# Reading the interface of a minibinder for a DUF4920 protein

The starting design is a 66-residue minibinder whose three helices rest mainly on loops of its target, a DUF4920 domain-containing protein from the Bacteroidota/Chlorobiota group.

Target sequence: MRKVLILALFIPLISFGQSQSLFGEKFIAEGTKDLIESKDMKNIDENIKIKGKIKSTCKMKGCWMELDVADKTIFVRFKNYGFFVPKEGAEGKLAVVNGKLSIDTLSVAQLKHYAQDAGKSEEEISLIDKQEITMSFLAEGVIIMN

Starting binder: SMVKEYKDLRIEIAQNKDKKEDIKLFKQLIRLSEDIIEKDPNPEIVEQAKYYLPNYKITLIEIQND

Computed backbone of the complex, before any changes:
Amino acid sequence: MRKVLILALFIPLISFGQSQSLFGEKFIAEGTKDLIESKDMKNIDENIKIKGKIKSTCKMKGCWMELDVADKTIFVRFKNYGFFVPKEGAEGKLAVVNGKLSIDTLSVAQLKHYAQDAGKSEEEISLIDKQEITMSFLAEGVIIMN
Amino acid sequence: SMVKEYKDLRIEIAQNKDKKEDIKLFKQLIRLSEDIIEKDPNPEIVEQAKYYLPNYKITLIEIQND
Repeated sequence: MRKVLILALFIPLISFGQSQSLFGEKFIAEGTKDLIESKDMKNIDENIKIKGKIKSTCKMKGCWMELDVADKTIFVRFKNYGFFVPKEGAEGKLAVVNGKLSIDTLSVAQLKHYAQDAGKSEEEISLIDKQEITMSFLAEGVIIMN
Repeated sequence: SMVKEYKDLRIEIAQNKDKKEDIKLFKQLIRLSEDIIEKDPNPEIVEQAKYYLPNYKITLIEIQND
């Protein structure tokens, strides 16, 4: 005599397919922007929330990341060097950052430092010979969507 | 003071480029964080240390496993 196993295909729960990892200060991701407009650069003293795709992370210890927001890449640093993001496996994931936008001039030395942290080759690093003006973000908190 | 050491150590870690030194510095940061939690009278810094200590421990594990 064979017993028939009946599989109950009931999914009563809200899907947790959007698991999240929080880094730094806690915040709620509501009111996020997915586009940076010129007016956002005029109110740099106020926190804003920006969503984008993680392009790269510091490979040494996760001390910074690059975030693609529409057609712009933002260099994200962490307030007071107080927390770190995963050094591996974060690229391509969506993230929300809470903090302040800025325009920074990065020196050749700083650019080479970040390129080394990103795992760039010596050849790629050697091509860095001029400072750059970049869009930066000083994040108090980061949510990474897994 | 432990607060000054805490701030200085985080800056040193941010500037360091050597993996072996990072392992040492993170171990120091974890120990200092534990000392702050136990001994510092300022509740704001104690809560900060409690909040970030797990992140530092996970980061150390990631560096050691690289």

The binder's first helix lies against target Tyr81, its second meets target Lys61 and Phe84, and its third runs from target Gly24 past Phe83 to Lys87. However believable they seem, the structures and binding effects described here are computed, and none has been measured. Each candidate makes its swaps in the best design so far, beginning with this one.

## Candidate 1

Problem: Binder Lys17, in a loop, leans on target His113. What happens with tyrosine in place of Lys17?

Solution: The candidate comes out behind the starting design in the prediction. It has no reliable placement on the target, so its new contacts are unknown. A rigid ring may suit this loop less than flexible lysine does.

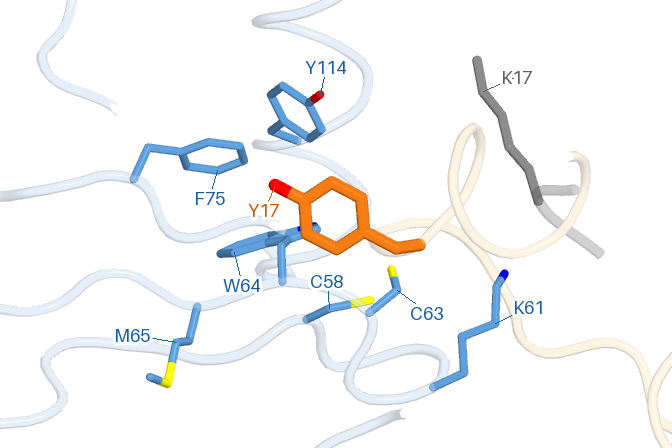
Tyrosine (orange) in place of Lys17 (gray), overlaid on the earlier pose, with target residues including Lys61, Trp64 and Tyr114 in blue. These views use one predicted model apiece and draw its polar contacts as dashes; the text follows the consensus of the predictions, so the two can differ.

## Candidate 2

Problem: The binder takes valine in place of Asn16, aspartate in place of Lys17 and asparagine in place of Tyr52. The Asn16 backbone hydrogen-bonds to target Lys61, Lys17 meets target His113, and Tyr52 covers target Gly24 and Phe83. How does it fare?

Solution: It falls behind in the prediction, its position uncertain. Losing the ring at 52 could matter, but the three effects cannot be separated.

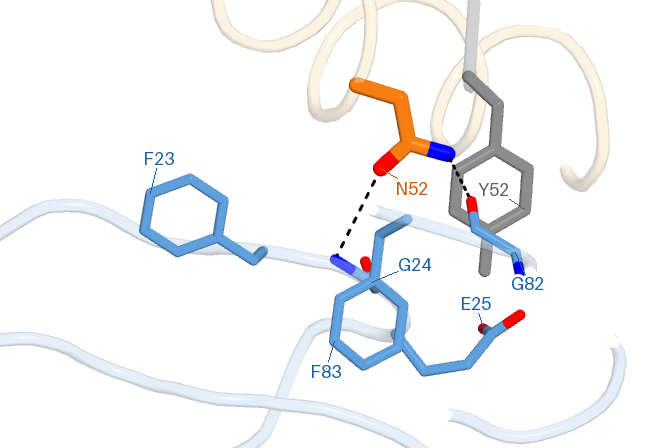
Asparagine in place of Tyr52, with target Gly24, Gly82 and Phe83.

## Candidate 3

Problem: Binder Asp66, at the chain's end, forms a salt bridge with target Lys87 but lies near the like charge of target Glu88. What does lysine in place of Asp66 do?

Solution: The prediction puts it behind and gives no dependable arrangement. Pairing with target Lys87 may be worth more than relieving the repulsion next door.

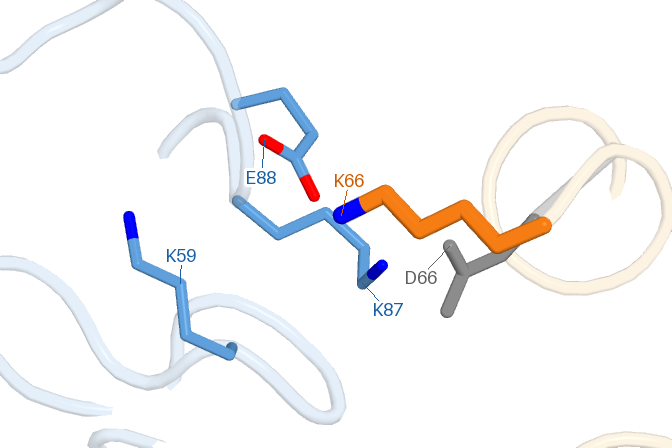
Lysine in place of Asp66, overlaid on the earlier pose with target Lys87 and Glu88.

## Candidate 4

Problem: On the binder's first helix, Ile13 touches target Lys61 and Phe84, and its backbone hydrogen-bonds to that lysine. What follows from aspartate in place of Ile13?

Solution: This swap comes out behind, without a settled modelled complex. A likely reason is the cost of pulling a charged group out of water to face an aromatic ring.

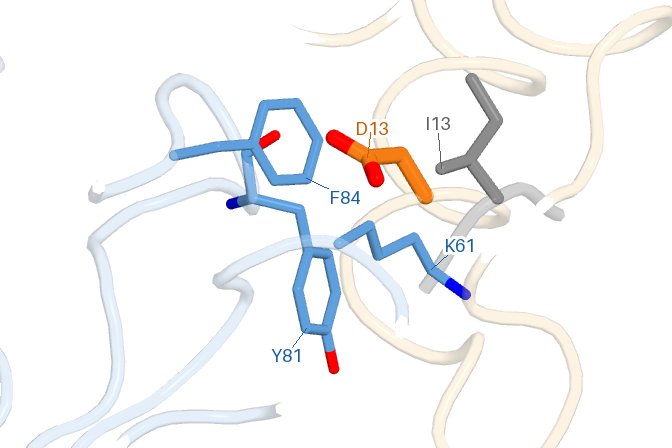
Aspartate in place of Ile13, overlaid on the earlier pose with target Lys61, Tyr81 and Phe84.

## Candidate 5

Problem: From the binder's second helix, Phe26 also presses against target Lys61 and Phe84. How does alanine in place of Phe26 compare?

Solution: It trails the starting design in the prediction and cannot be placed with confidence. A methyl group probably leaves much of the ring's space empty.

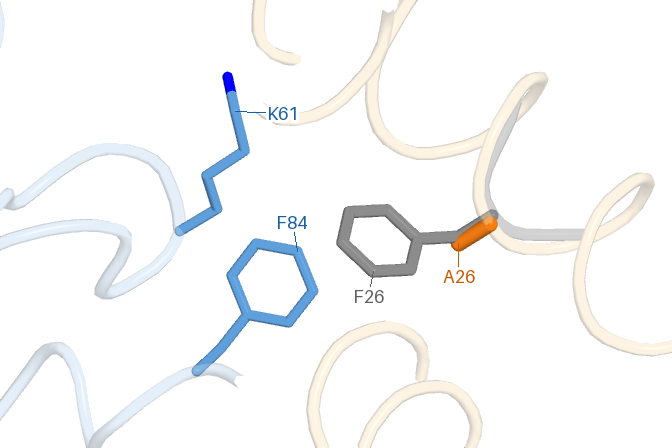
Alanine in place of Phe26, overlaid on the earlier pose with target Lys61 and Phe84.

## Candidate 6

Problem: Consider methionine in place of Lys17, histidine in place of Tyr51 and isoleucine in place of Asn55. Lys17 touches target His113. On the third helix, Tyr51 meets target Gly24 and Lys26, and Asn55 meets target Phe83; they hydrogen-bond to the target backbone at Gly24 and Phe84, respectively. What is the result?

Solution: The trio lands behind in the prediction, its contacts unresolved. Isoleucine's side chain cannot hydrogen-bond, which may contribute.

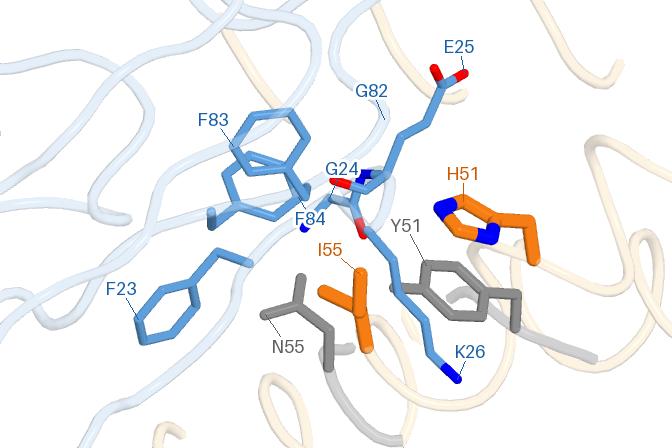
Histidine in place of Tyr51 and isoleucine in place of Asn55, with target Gly24, Phe83 and Phe84.

## Candidate 7

Problem: Binder Ala14, Glu62 and Ile63 touch target Tyr81, Lys87 and Lys61, respectively. What comes of tryptophan in place of Ala14, lysine in place of Glu62 and tyrosine in place of Ile63?

Solution: Together they come out behind, and no clear binding geometry is predicted. Crowding by the rings is one possible cause, and repulsion from target Lys87 is another.

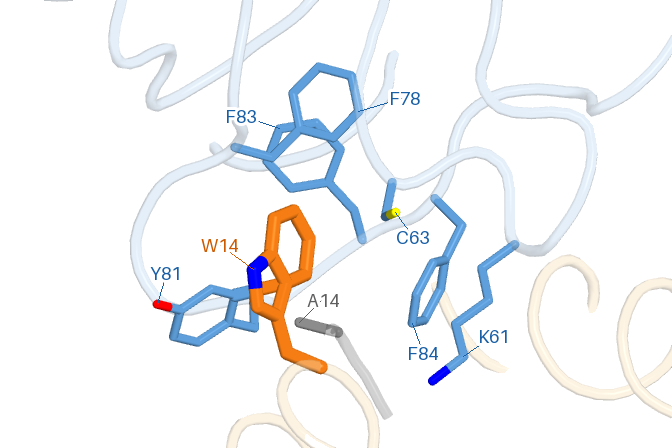
Tryptophan in place of Ala14, with target Lys61, Tyr81 and Phe84.

## Candidate 8

Problem: The swaps are phenylalanine in place of Arg10, isoleucine in place of Tyr56 and asparagine in place of Asp66. Arg10 lies along target Tyr81 and Gly82, and Asp66 pairs with target Lys87. Tyr56 touches target Gly82 and Phe84, hydrogen-bonding to the glycine's backbone. Where does this candidate stand?

Solution: It stands behind in the prediction, with no trustworthy placement. Giving up both a hydroxyl and a salt-bridging charge may be responsible.

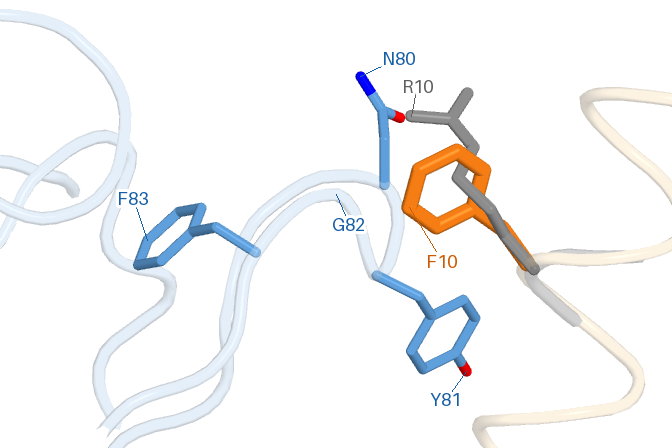
Phenylalanine in place of Arg10, overlaid on the earlier pose with target Tyr81 and Gly82.

## Candidate 9

Problem: Binder Lys17 meets target His113, while Tyr51 and Tyr56 hydrogen-bond to target Gly24 and Gly82. What about aspartate in place of Lys17, serine in place of Tyr51 and arginine in place of Tyr56?

Solution: The starting design stays ahead in the prediction. The candidate's interface is undetermined, though removing two rings plausibly thins the third helix's contact surface.

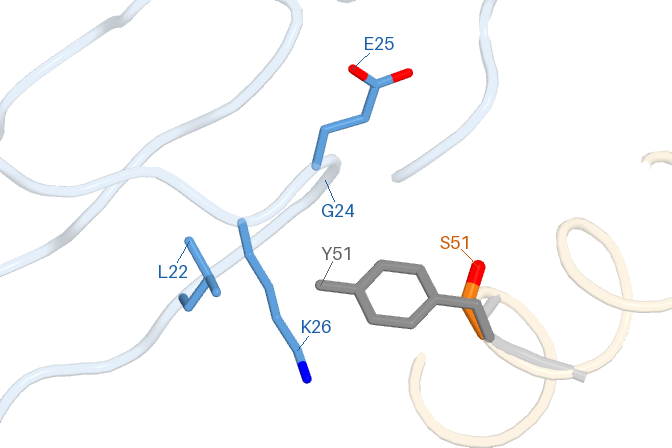
Serine in place of Tyr51, overlaid on the earlier pose with target Gly24, Glu25 and Lys26.

## Candidate 10

Problem: The third helix receives lysine in place of Pro43, leucine in place of Tyr51 and threonine in place of Glu62. Pro43 has no consistent target contact, Tyr51 meets target Gly24 and Lys26, and Glu62 rests on target Lys87. How does this compare?

Solution: It comes out far ahead in the prediction and becomes the best design so far, carrying all three swaps forward. Leu51 sits against target Gly24 and Glu25 without tyrosine's hydrogen bond. Thr62 still touches target Lys87, and Lys43 has no regular partner on the target. Elsewhere, binder Arg10 loses touch with target Gly82.

These modest contact changes do not explain so large a gain. Leucine may fit the target loop better, or replacing proline may help the binder's helix, but no swap can be credited alone.

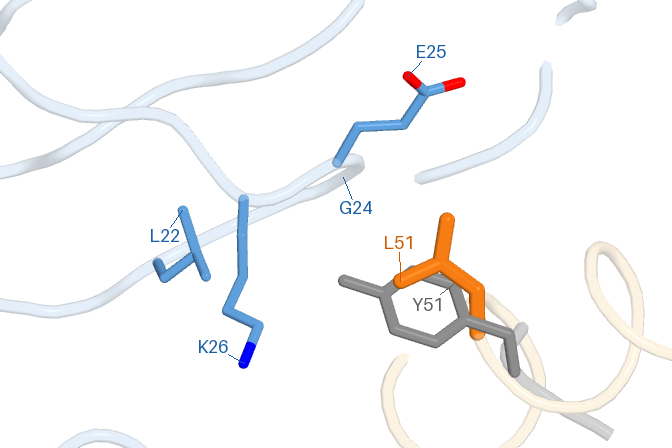
Leucine in place of Tyr51, with target Gly24, Glu25 and Lys26.

## Candidate 11

Problem: Binder Arg10 now touches target Tyr81, Lys17 target His113, and Leu51 target Gly24 and Glu25. What happens with glutamine in place of Arg10, aspartate in place of Lys17 and tyrosine in place of Leu51?

Solution: The prediction leaves this far behind candidate 10, with its docking uncertain. That fits a preference for leucine at 51, although either companion swap could account for it.

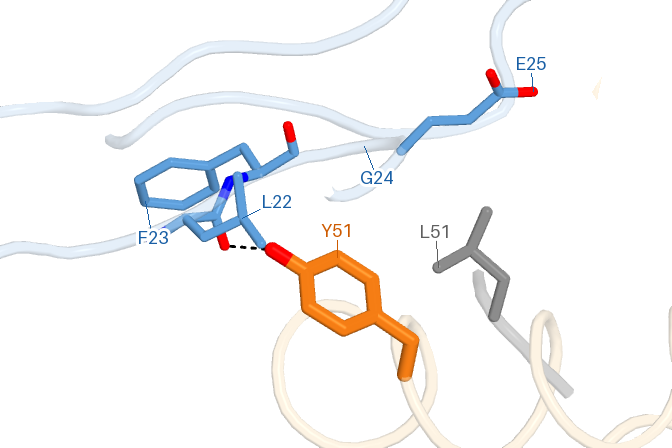
Tyrosine in place of Leu51, with target Phe23, Gly24 and Glu25.

## Candidate 12

Problem: Take leucine in place of Arg10, valine in place of Leu51 and glutamine in place of Pro54. Arg10 meets target Tyr81, Leu51 meets target Gly24 and Glu25, and Pro54 makes no lasting target contact. How do they fare?

Solution: They come out far behind, with no firm predicted interface. The shorter side chains at 10 and 51 may fall short of their partners.

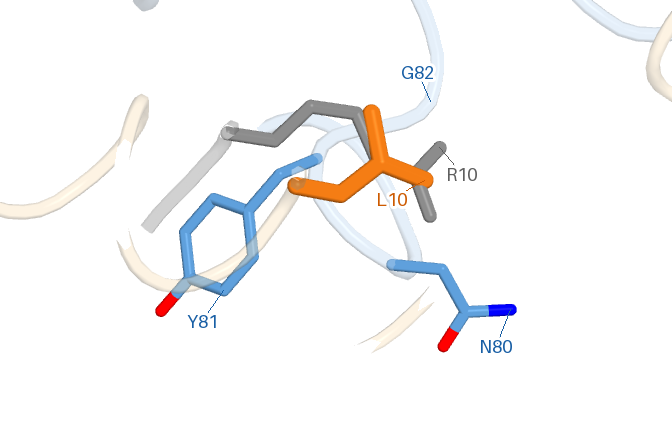
Leucine in place of Arg10, with target Asn80, Tyr81 and Gly82.

## Candidate 13

Problem: Binder Arg10 rests against target Tyr81. What does glutamate in place of Arg10 do by itself?

Solution: This single swap drops the design far behind in the prediction. No new contacts can be read reliably, but arginine's long chain and flat, positive tip probably suit the aromatic ring better than a short acid does.

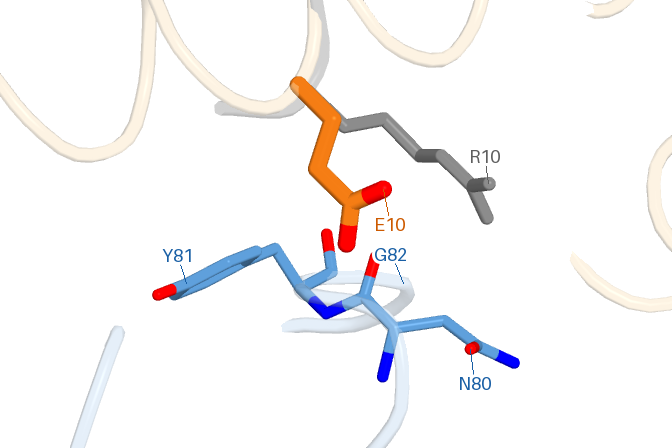
Glutamate in place of Arg10, overlaid on the earlier pose with target Asn80 and Tyr81.

## Candidate 14

Problem: In the best design so far, binder Tyr52 covers target Gly82 and Phe83. What is the effect of tryptophan in place of Tyr52?

Solution: Tryptophan comes out far behind in the prediction, leaving the binder's position in doubt. Being aromatic is apparently not enough, and the double ring may be too bulky here.

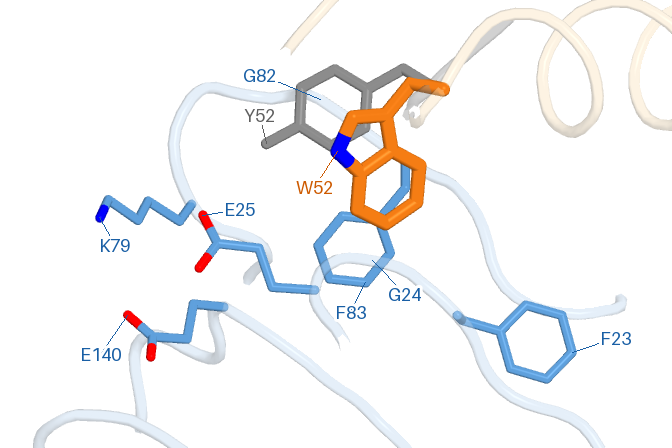
Tryptophan in place of Tyr52, overlaid on the earlier pose with target Gly24, Gly82 and Phe83.

## Candidate 15

Problem: Binder Asp22, on the second helix, forms a salt bridge with target Lys61. Leu51 touches target Gly24 and Glu25, and Tyr56 hydrogen-bonds to target Gly82. What follows from isoleucine in place of Asp22, tyrosine in place of Leu51 and phenylalanine in place of Tyr56?

Solution: Candidate 10 remains far ahead in the prediction. The variant lacks a convincing bound model, perhaps partly because the swaps at 22 and 56 remove polar anchors.

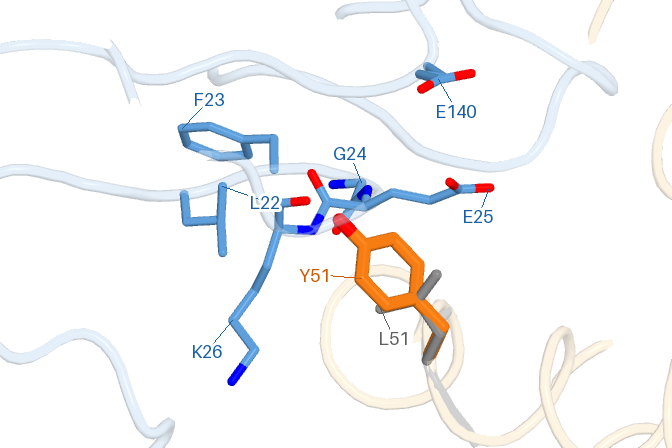
Tyrosine in place of Leu51, overlaid on the earlier pose with target Gly24, Glu25 and Lys26.

## Candidate 16

Problem: Here the binder has tyrosine in place of Asp22, threonine in place of Tyr52 and methionine in place of Thr62. In order, the old residues meet target Lys61, target Gly82 and Phe83, and target Lys87. Where does it land?

Solution: It lands far behind, with no secure predicted placement. The lost salt bridge and the lost ring at 52 are both suspects.

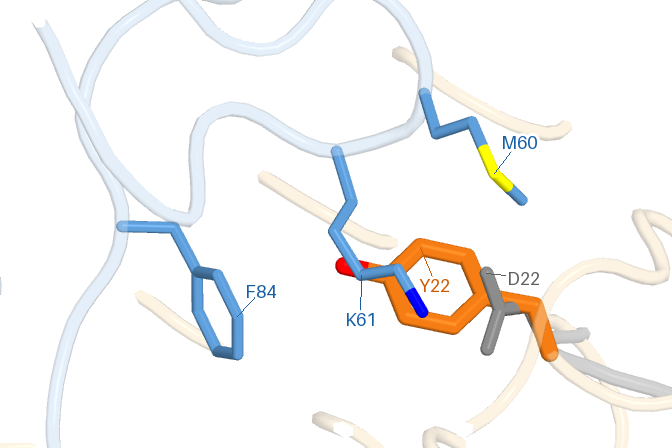
Tyrosine in place of Asp22, overlaid on the earlier pose with target Met60, Lys61 and Phe84.

## Candidate 17

Problem: Binder Tyr6 has no persistent target contact, Ala14 touches target Tyr81, and Asp22 pairs with target Lys61. What about phenylalanine in place of Tyr6, leucine in place of Ala14 and lysine in place of Asp22?

Solution: In the prediction this set falls far behind, and its contacts remain unclear. Binder Lys22 could repel target Lys61, and Leu14 could crowd target Tyr81.

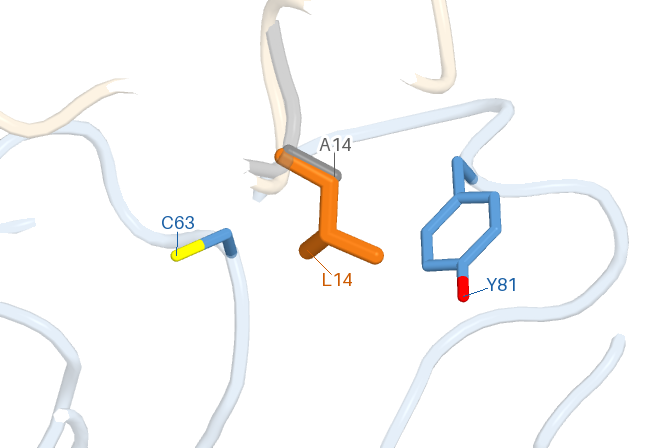
Leucine in place of Ala14, overlaid on the earlier pose with target Cys63 and Tyr81.

## Candidate 18

Problem: Binder Arg10 lies beside the ring of target Tyr81. How does tryptophan in place of Arg10 compare?

Solution: It comes out far behind in the prediction, with no well-defined complex. Since glutamate also trails, the position seems to favor arginine's combination of reach, flexibility and positive charge.

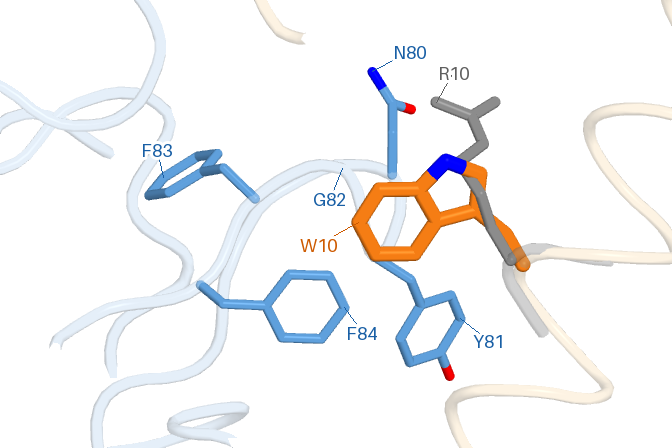
Tryptophan in place of Arg10, overlaid on the earlier pose with target Asn80, Tyr81 and Gly82.

## Candidate 19

Problem: On the binder's third helix, Gln48 only grazes target Asn80. What happens with lysine in place of Gln48?

Solution: The candidate comes out ahead of candidate 10 in the prediction, and the swap is kept. Lys48 forms a salt bridge with target Glu25, while binder Arg10 gains a hydrogen bond to the backbone of target Asn80. The likely benefit is that a nearly idle position now supplies a complementary charge.

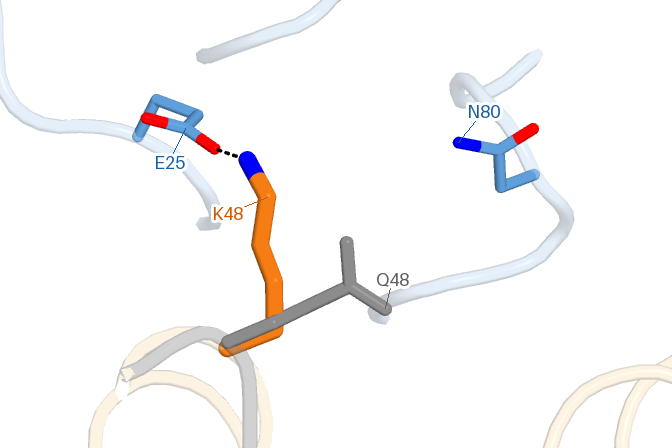
Lysine in place of Gln48, with target Glu25 and Asn80.

## What this target wants from a binder

The best design overall is candidate 19, far ahead of the start in the prediction and with a confidently modelled interface. It differs from the start by Lys43, Lys48, Leu51 and Thr62.

Final binder: SMVKEYKDLRIEIAQNKDKKEDIKLFKQLIRLSEDIIEKDPNKEIVEKAKLYLPNYKITLITIQND

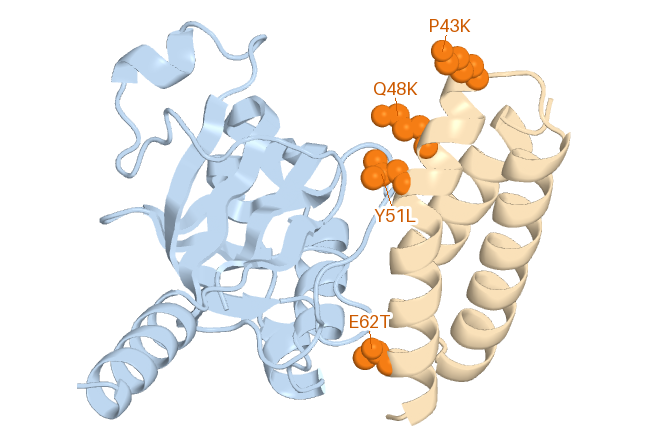
The whole final complex, with the target pale blue, the binder pale orange and side chains that differ from the start as orange spheres.

The predictions favor close packing along the target loop from Tyr81 to Phe84. Single swaps support arginine at binder position 10 against target Tyr81, substantial nonpolar side chains at 13 and 26 against target Phe84, and tyrosine over tryptophan at 52. A small residue at binder position 14 and the hydrogen bonds from Asn55 and Tyr56 to the target backbone also look useful, though these are changed only in combinations.

Around that core, the predictions favor complementary charges: binder Lys48 with target Glu25, binder Asp66 with target Lys87 and, on less direct evidence, binder Asp22 with target Lys61. They also favor keeping binder Lys17 beside target His113, and retaining binder Lys43, Leu51 and Thr62 as a group.

They disfavor an acid or a cavity beside target Phe84, reversed charges at the salt bridges, glutamate at binder position 10, and bulkier aromatic side chains at 10, 17 or 52.